# Reading a minibinder's interface with the repressor SmtB

The binder covered a mostly helical surface of SmtB, an HTH-type transcriptional repressor from Planctomycetota. The patch combined leucines and alanines near the N-terminus, a short turn just beyond them, and hydrophobic residues near the C-terminus, with a few arginines alongside.

Target sequence: MEALSTAADCLRALAHPVRIRMSQLLLHDRYTVGELAEDCGVLENVASEHLRLMQRCGFFTSEREGRRVYYRVAEPHLERLLDCIEGRFQSGKAK

Starting binder: NNNSIASLSKEQKDLIPEAFELVIEHNKLAMKGKPHMVEDRIEDWLKRARKAGLPKQFIEVQEEALEEIEAW

Predicted complex (target, then binder):
């Protein structure tokens, strides 16, 4: 697979408000599908579809811990980009 | 052609992180019902990206974002 095509697919995957909100939340902690659905104001099946898309693109990964499944940001390059953007907002705050 | 990140010019490489920032900001603002607030930044990015010859698949994402804002 070509890196530019993958990068463009990643960019397109971020082009959705719900997926961006999920990314912001997952930058700071891991969450279950239900937790993400509740915060984003969508039904759990809608959240699951977004999470699967983000997981297929390599942005998110899921981990089973006991009987619960948690999602987190997975892609190292994406994680660095999200941290950079979050750092811009945080450095404009109480730091 | 330009199908590898290593083959991009410095200017093209700098535009890609900015595209991610703009997509993220646009969709954060859209979630808040304020997508128009980023419109000028996306237009400016598109002007620079086209001039730099950034691969079309990146440009198309931002063109679609602009269409969404204008249709809001």
């Amino acid at each position: 697979m070509e890196a530019l095509s993958t990068a463009a697919d990643c960019l397109r995957a971020l082009a959705h408000p719900v997926r961006i909100r999920m990314s912001q939340l997952l930058l700071h902690d891991r969450y279950t599908v239900g937790e993400l659905a509740e915060d984003c104001g969508v039904l759990e099946n809608v959240a699951s579809e977004h999470l699967r898309l983000m997981q297929r693109c390599g942005f998110f990964t899921s981990e089973r811990e006991g009987r619960r499944v948690y999602y987190r940001v997975a892609e190292p390059h994406l994680e660095r980009l999200l941290d950079c953007i979050e750092g811009r907002f945080q450095s404009g705050k109480a730091k | 052609n330009n199908n590898s990140i290593a083959s991009l010019s410095k200017e093209q490489k700098d535009l890609i992180p900015e595209a991610f920032e703009l997509v993220i900001e646009h969709n954060k603002l859209a979630m808040k019902g304020k997508p128009h607030m980023v419109e000028d930044r996306i237009e400016d990015w598109l002007k620079r990206a086209r001039k730099a010859g950034l691969p079309k698949q990146f440009i198309e994402v931002q063109e679609e974002a602009l269409e969404e804002i204008e249709a809001w």

Every effect reported here rests on how a predictive model rated the interface, so structures and outcomes alike were computed, not measured.

At the start, binder helix 2 lay across target L11, L14, the A15 to P17 turn, I20 and I85. Binder helices 1 and 4 met the target's first helix between A3 and R12. Each step changed the parent sequence, meaning the best binder up to that point, and was compared with it.

## Step 1: N3R/N27E/R41W

On a quick pass, N3R/N27E/R41W seemed to hurt predicted binding badly. Binder N3 had shared a backbone hydrogen bond with target L4, binder N27 had hydrogen-bonded to the backbone of target H16, and binder R41 had no regular partner. The variant could not be placed reliably. Burying a charge against the turn may have been costly, but no change was isolated, and none was kept.

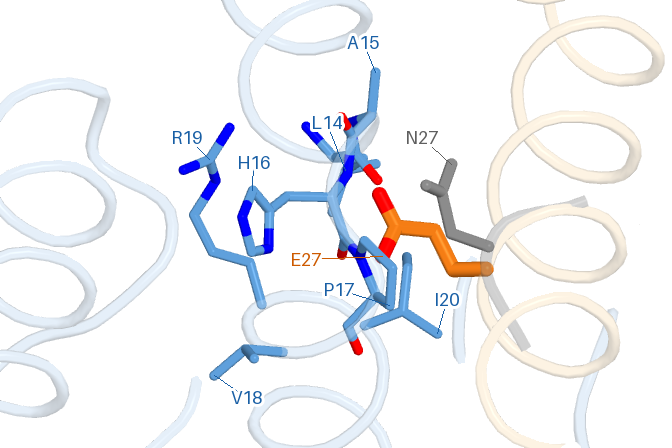
N27E laid onto the earlier design's pose, with the old side chain gray, the new one orange and target L14 to I20 blue. In every panel, a dashed line is a polar contact in that particular model; the text goes by what most predictions agree on, which may be fewer bonds.

## Step 2: P17K

Given P17K, the model expected diminished binding. This proline in binder helix 2 had made no consistent target contact, and the lysine variant's placement was uncertain, so the contacts did not explain the loss. Proline stayed.

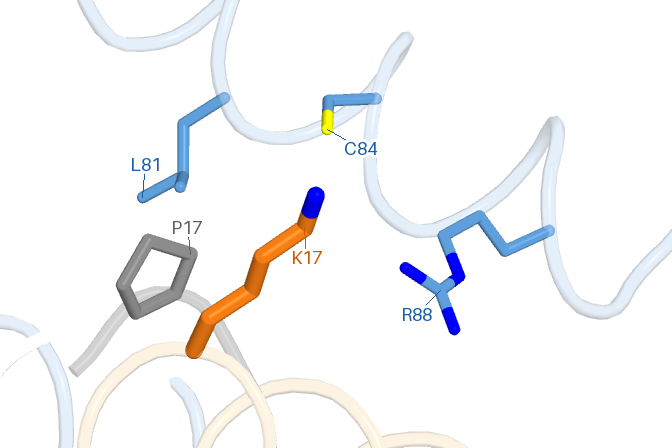
Binder P17K with target L81, C84 and R88.

## Step 3: E60D

The E60D substitution was about neutral for predicted affinity. On binder helix 4, either acid only grazed target R12, which suggested that length mattered little while the charge remained. Binder K28 also lost contact with target I20. The parent sequence stood.

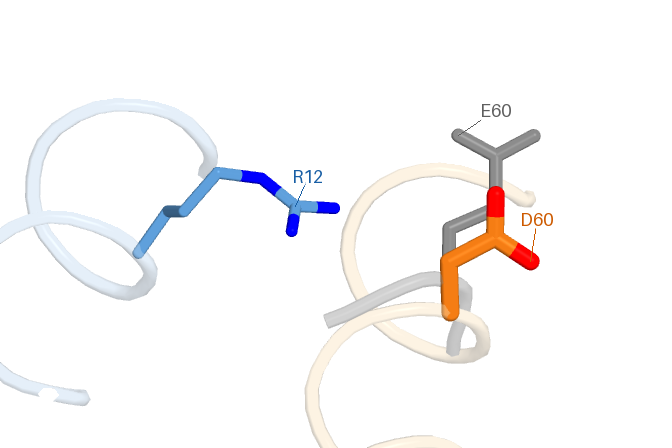
E60D with target R12.

## Step 4: N27Q

The N27Q variant probably bound better, according to the model. Like asparagine, glutamine lay against target A15, H16, P17 and I20, though it lacked the hydrogen bond to H16. Binder E25 and K28 gained contact with target I85, and binder M31 with target I20. Meanwhile, binder K28 left target I20 and Q24, and binder E21 lost its salt bridge to target R88.

The longer side chain may have let helix 2 settle into packing worth more than the lost polar bonds. N27Q was carried forward.

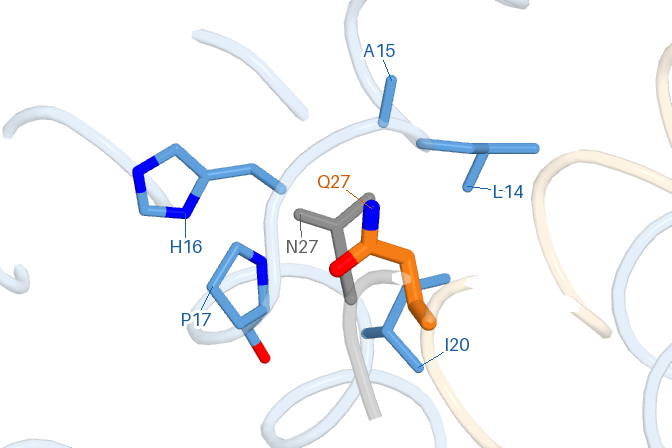
N27Q with target A15, H16, P17 and I20.

## Step 5: Q27N/F58Y/E60Y

Q27N/F58Y/E60Y was strongly unfavorable for modelled binding and was dropped. Binder Q27 had covered the turn, F58 had rested on target L4, A7 and A8, and binder E60 had brushed target R12. No dependable complex emerged. Asparagine at 27 had held a pose earlier, so one or both tyrosines probably added to the damage, perhaps by putting a hydroxyl into a nonpolar patch.

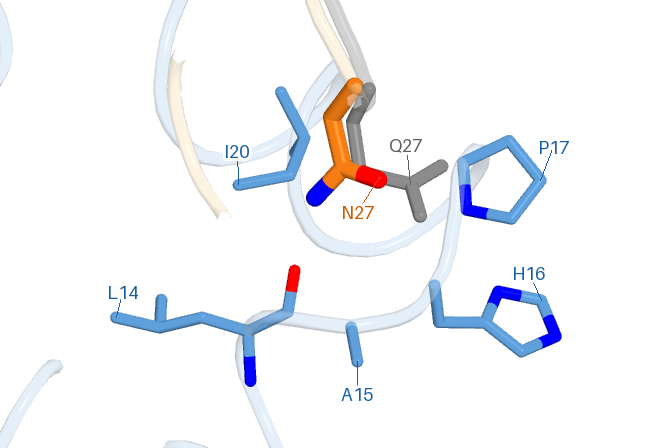
Q27N laid onto the earlier design's pose, with target A15, H16, P17 and I20.

## Step 6: I16Y/F20I/Q57V

Against the parent sequence, I16Y/F20I/Q57V came out far worse in the prediction. Binder F20 had spanned target C10, L11, L14 and L81, binder Q57 had met target A8, and binder I16 had no lasting contact. The model could not settle on a placement. A smaller, branched residue at binder position 20 might have underfilled the ring's site, although the other changes could share the blame. All were discarded.

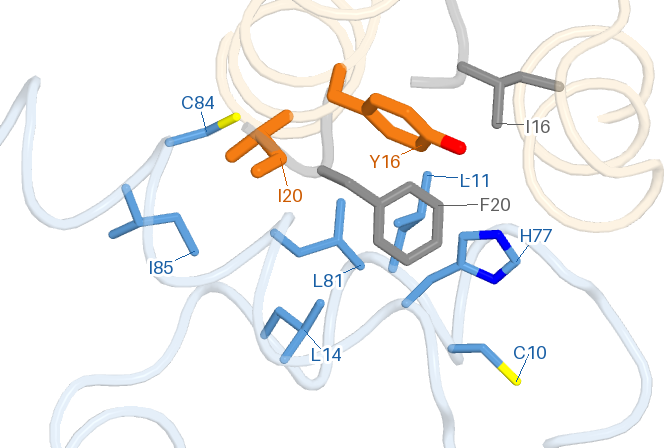
F20I and I16Y with target C10, L11, L14, H77 and L81.

## Step 7: A19Q/V23Y/K28M

At first look, A19Q/V23Y/K28M seemed to hurt computed binding severely. Binder A19 had sat against target L11, binder V23 against target L11, L14 and A15, and binder K28 against target I85. The variant had no trustworthy binding mode and was set aside. Crowding at the two small residues was a plausible cause, though unproven.

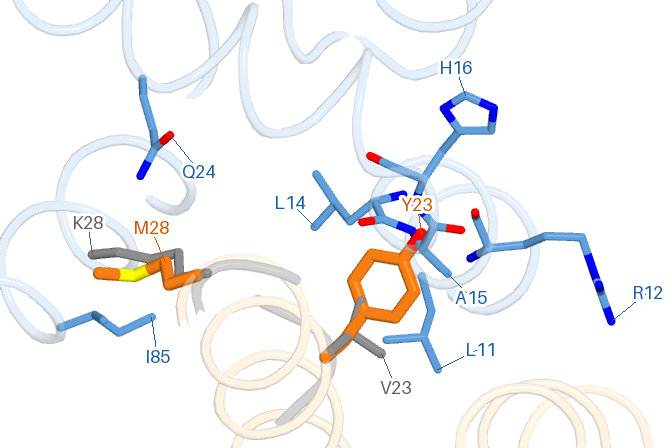
V23Y and K28M laid onto the earlier design's pose, with target L11, L14, A15, Q24 and I85.

## Step 8: Q27V

With Q27V, the model expected weaker binding. Valine retained target A15, P17 and I20 but no longer reached H16. Two contacts that had arrived with glutamine also disappeared: binder E25 with target I85, and binder M31 with target I20. Since both shorter residues trailed glutamine, reach seemed to matter here. Q27 stayed.

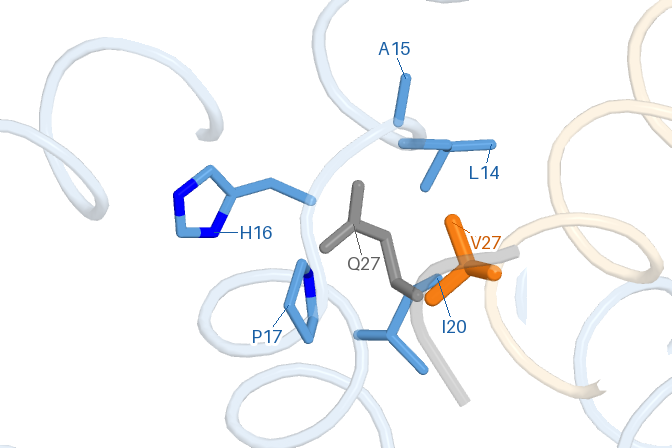
Q27V with target A15, H16, P17 and I20.

## Step 9: S4V/E21K/A30L

The S4V/E21K/A30L substitutions enhanced predicted affinity. Where serine had only skimmed target L4, valine nestled against target M1 and L4. At binder position 21, glutamate's faint contacts with target L81 and I85 gave way to lysine lying against I85. Leucine reached target P17, which alanine had not consistently done in the parent sequence, and binder P55 picked up target L4.

Added nonpolar contact probably helped, but the credit could not be divided. All three changes were carried forward.

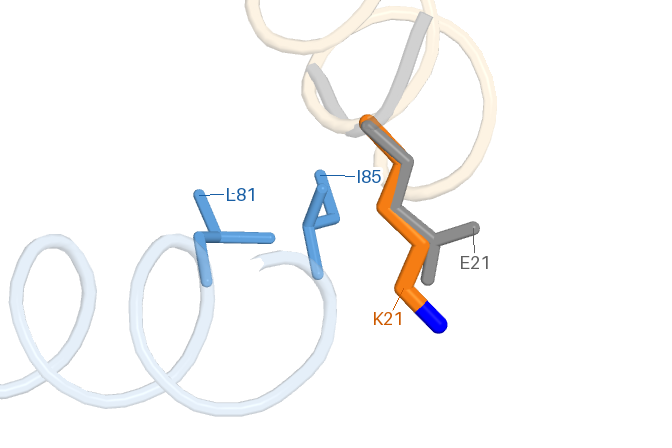
E21K with target L81 and I85.

## Step 10: A19V

The A19V variant probably bound far worse, going by the model. Valine touched target L11 just as alanine had, but farther along the helix, binder L30 lost target P17 and binder M31 lost target I20. Extra bulk at this close approach may have nudged helix 2 out of position. Alanine was retained.

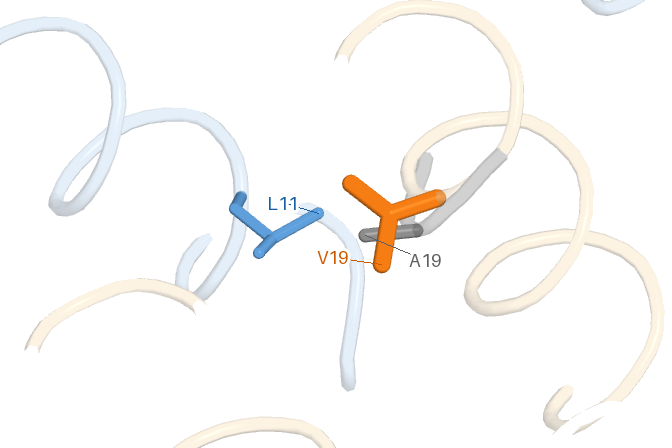
A19V with target L11.

## Step 11: K21W

K21W was unfavorable for predicted binding. Tryptophan covered target L81, C84 and I85, where lysine had met only I85. However, binder F20, L30 and P55 lost their respective contacts with target L81, P17 and L4. The large ring apparently bought local contact at the expense of the wider fit, and it was not kept.

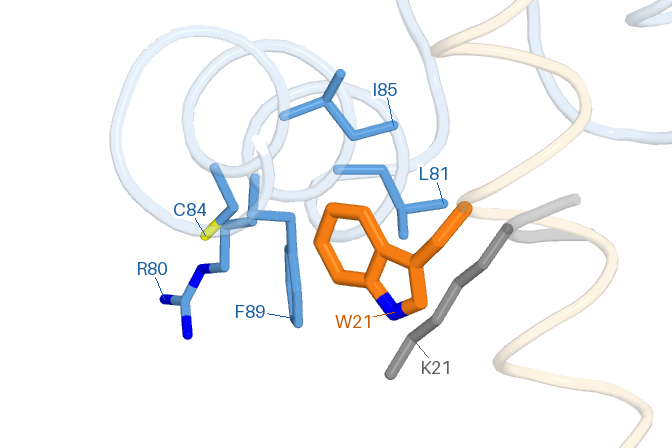
K21W with target L81, C84 and I85.

## Step 12: E60K

Compared with the parent sequence, E60K was computed to be far worse. Glutamate had only glanced off target R12, yet the lysine variant could not be positioned with any certainty. Because aspartate had been tolerated, repulsion from that arginine was a reasonable inference. Binder E60 remained.

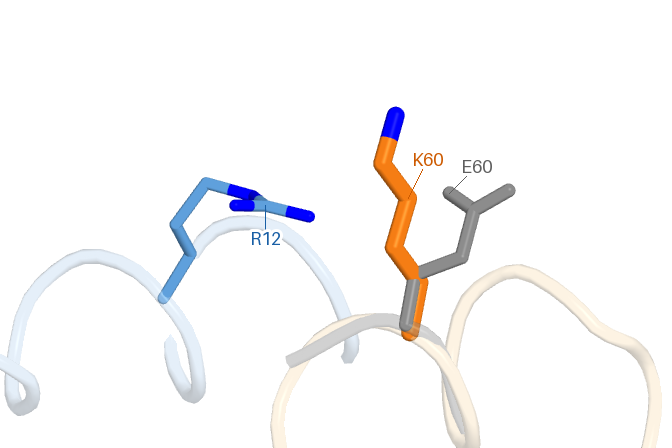
E60K laid onto the earlier design's pose, with target R12.

## Step 13: K28I

A quick check of K28I suggested that it helped modelled binding. In this parent sequence, lysine had formed a salt bridge with target E86. Isoleucine instead tucked against target I20 and F89, and binder L29 also reached that phenylalanine. Binder F20, I24 and P55 lost contact with target L81, L82 and L4, respectively.

Covering nonpolar surface was presumably worth more than the ion pair, for which water competes. K28I was carried forward.

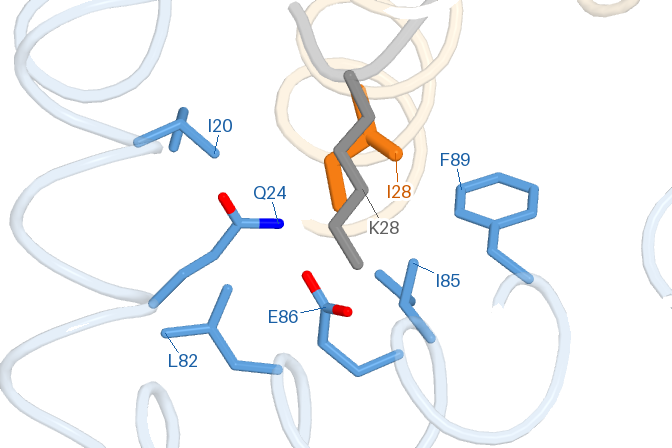
K28I with target I20, I85, E86 and F89.

## Step 14: P35E

Given P35E, the expected binding was reduced. Neither residue at this site in binder helix 3 engaged the target consistently, so the contacts offered no explanation. Proline may have helped shape the binder itself, and it stayed.

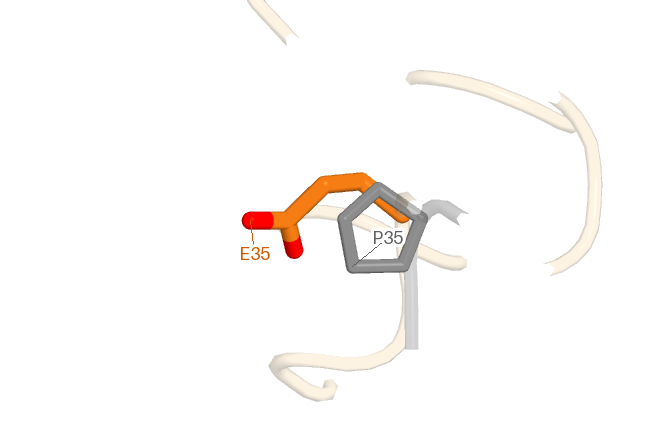
P35E, with no target residue close enough to be drawn.

## Step 15: K21Q

The K21Q substitution left predicted affinity roughly unchanged. Lysine had by now been leaning on target L81, close to the like charge of target R88. Glutamine removed that charge pairing and met target I85 instead, so any repulsion had probably cost little. The parent sequence was kept.

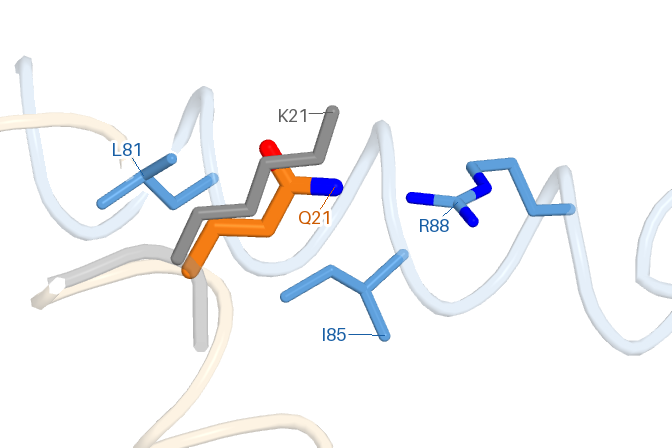
K21Q with target L81, I85 and R88.

## Step 16: K21E

The K21E variant probably bound about equally well in the model. Glutamate traded lysine's contact with target L81 for a salt bridge to target R88, with no net gain. This reversal hinted that step 9 owed more to S4V or A30L, although the background had since changed. Lysine stayed.

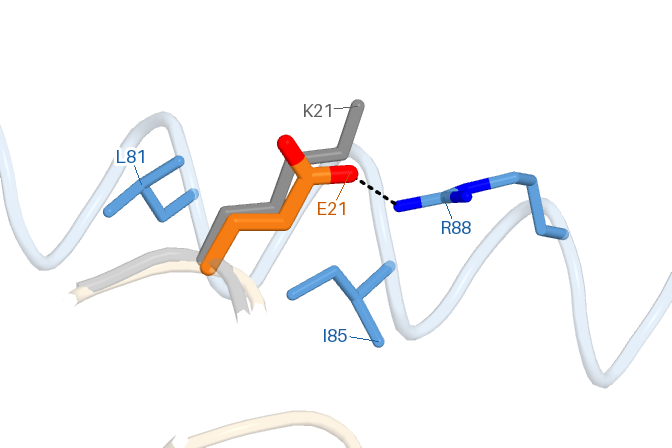
K21E with target L81, I85 and R88.

## The best design and what the target wants

The top-ranked design carried S4V/E21K/N27Q/K28I/A30L. It had a confidently modelled interface and was predicted to bind far better than the start.

Final sequence: NNNVIASLSKEQKDLIPEAFKLVIEHQILLMKGKPHMVEDRIEDWLKRARKAGLPKQFIEVQEEALEEIEAW

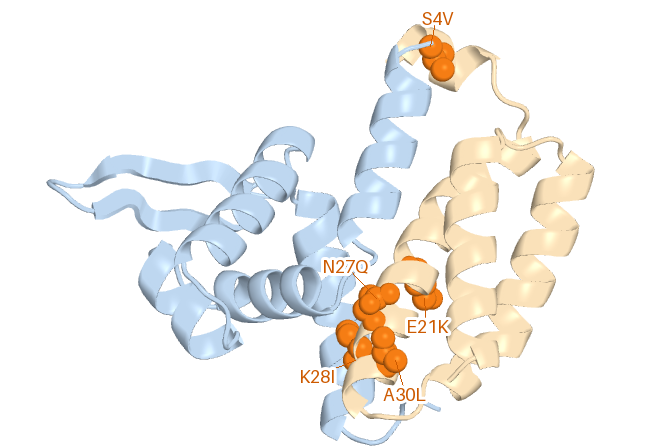
The whole final complex, with the target pale blue, the binder pale orange and side chains that differ from the start as orange spheres.

The predictions favored a largely hydrophobic face on binder helix 2. There, F20, V23 and I24 covered the patch formed by target C10, L11, L14, L81 and I85, though none was tested alone. Among the residues tried, binder position 19 did best with a small alanine, 27 with a glutamine long enough to span the turn, and 28 with an isoleucine against target I20 and F89.

Along the target's first helix, the favored design placed nonpolar binder V4 and F58 against target L4, and acidic binder E60 and E64 near target R12. Binder position 21 accepted lysine, glutamine or glutamate about equally. The value of binder L30 remained uncertain, since its contact did not persist in the final complex.

The predictions argued against extra bulk at binder position 19, tryptophan at 21, shorter side chains at 27, glutamate in place of proline at 35, and a positive charge at 60.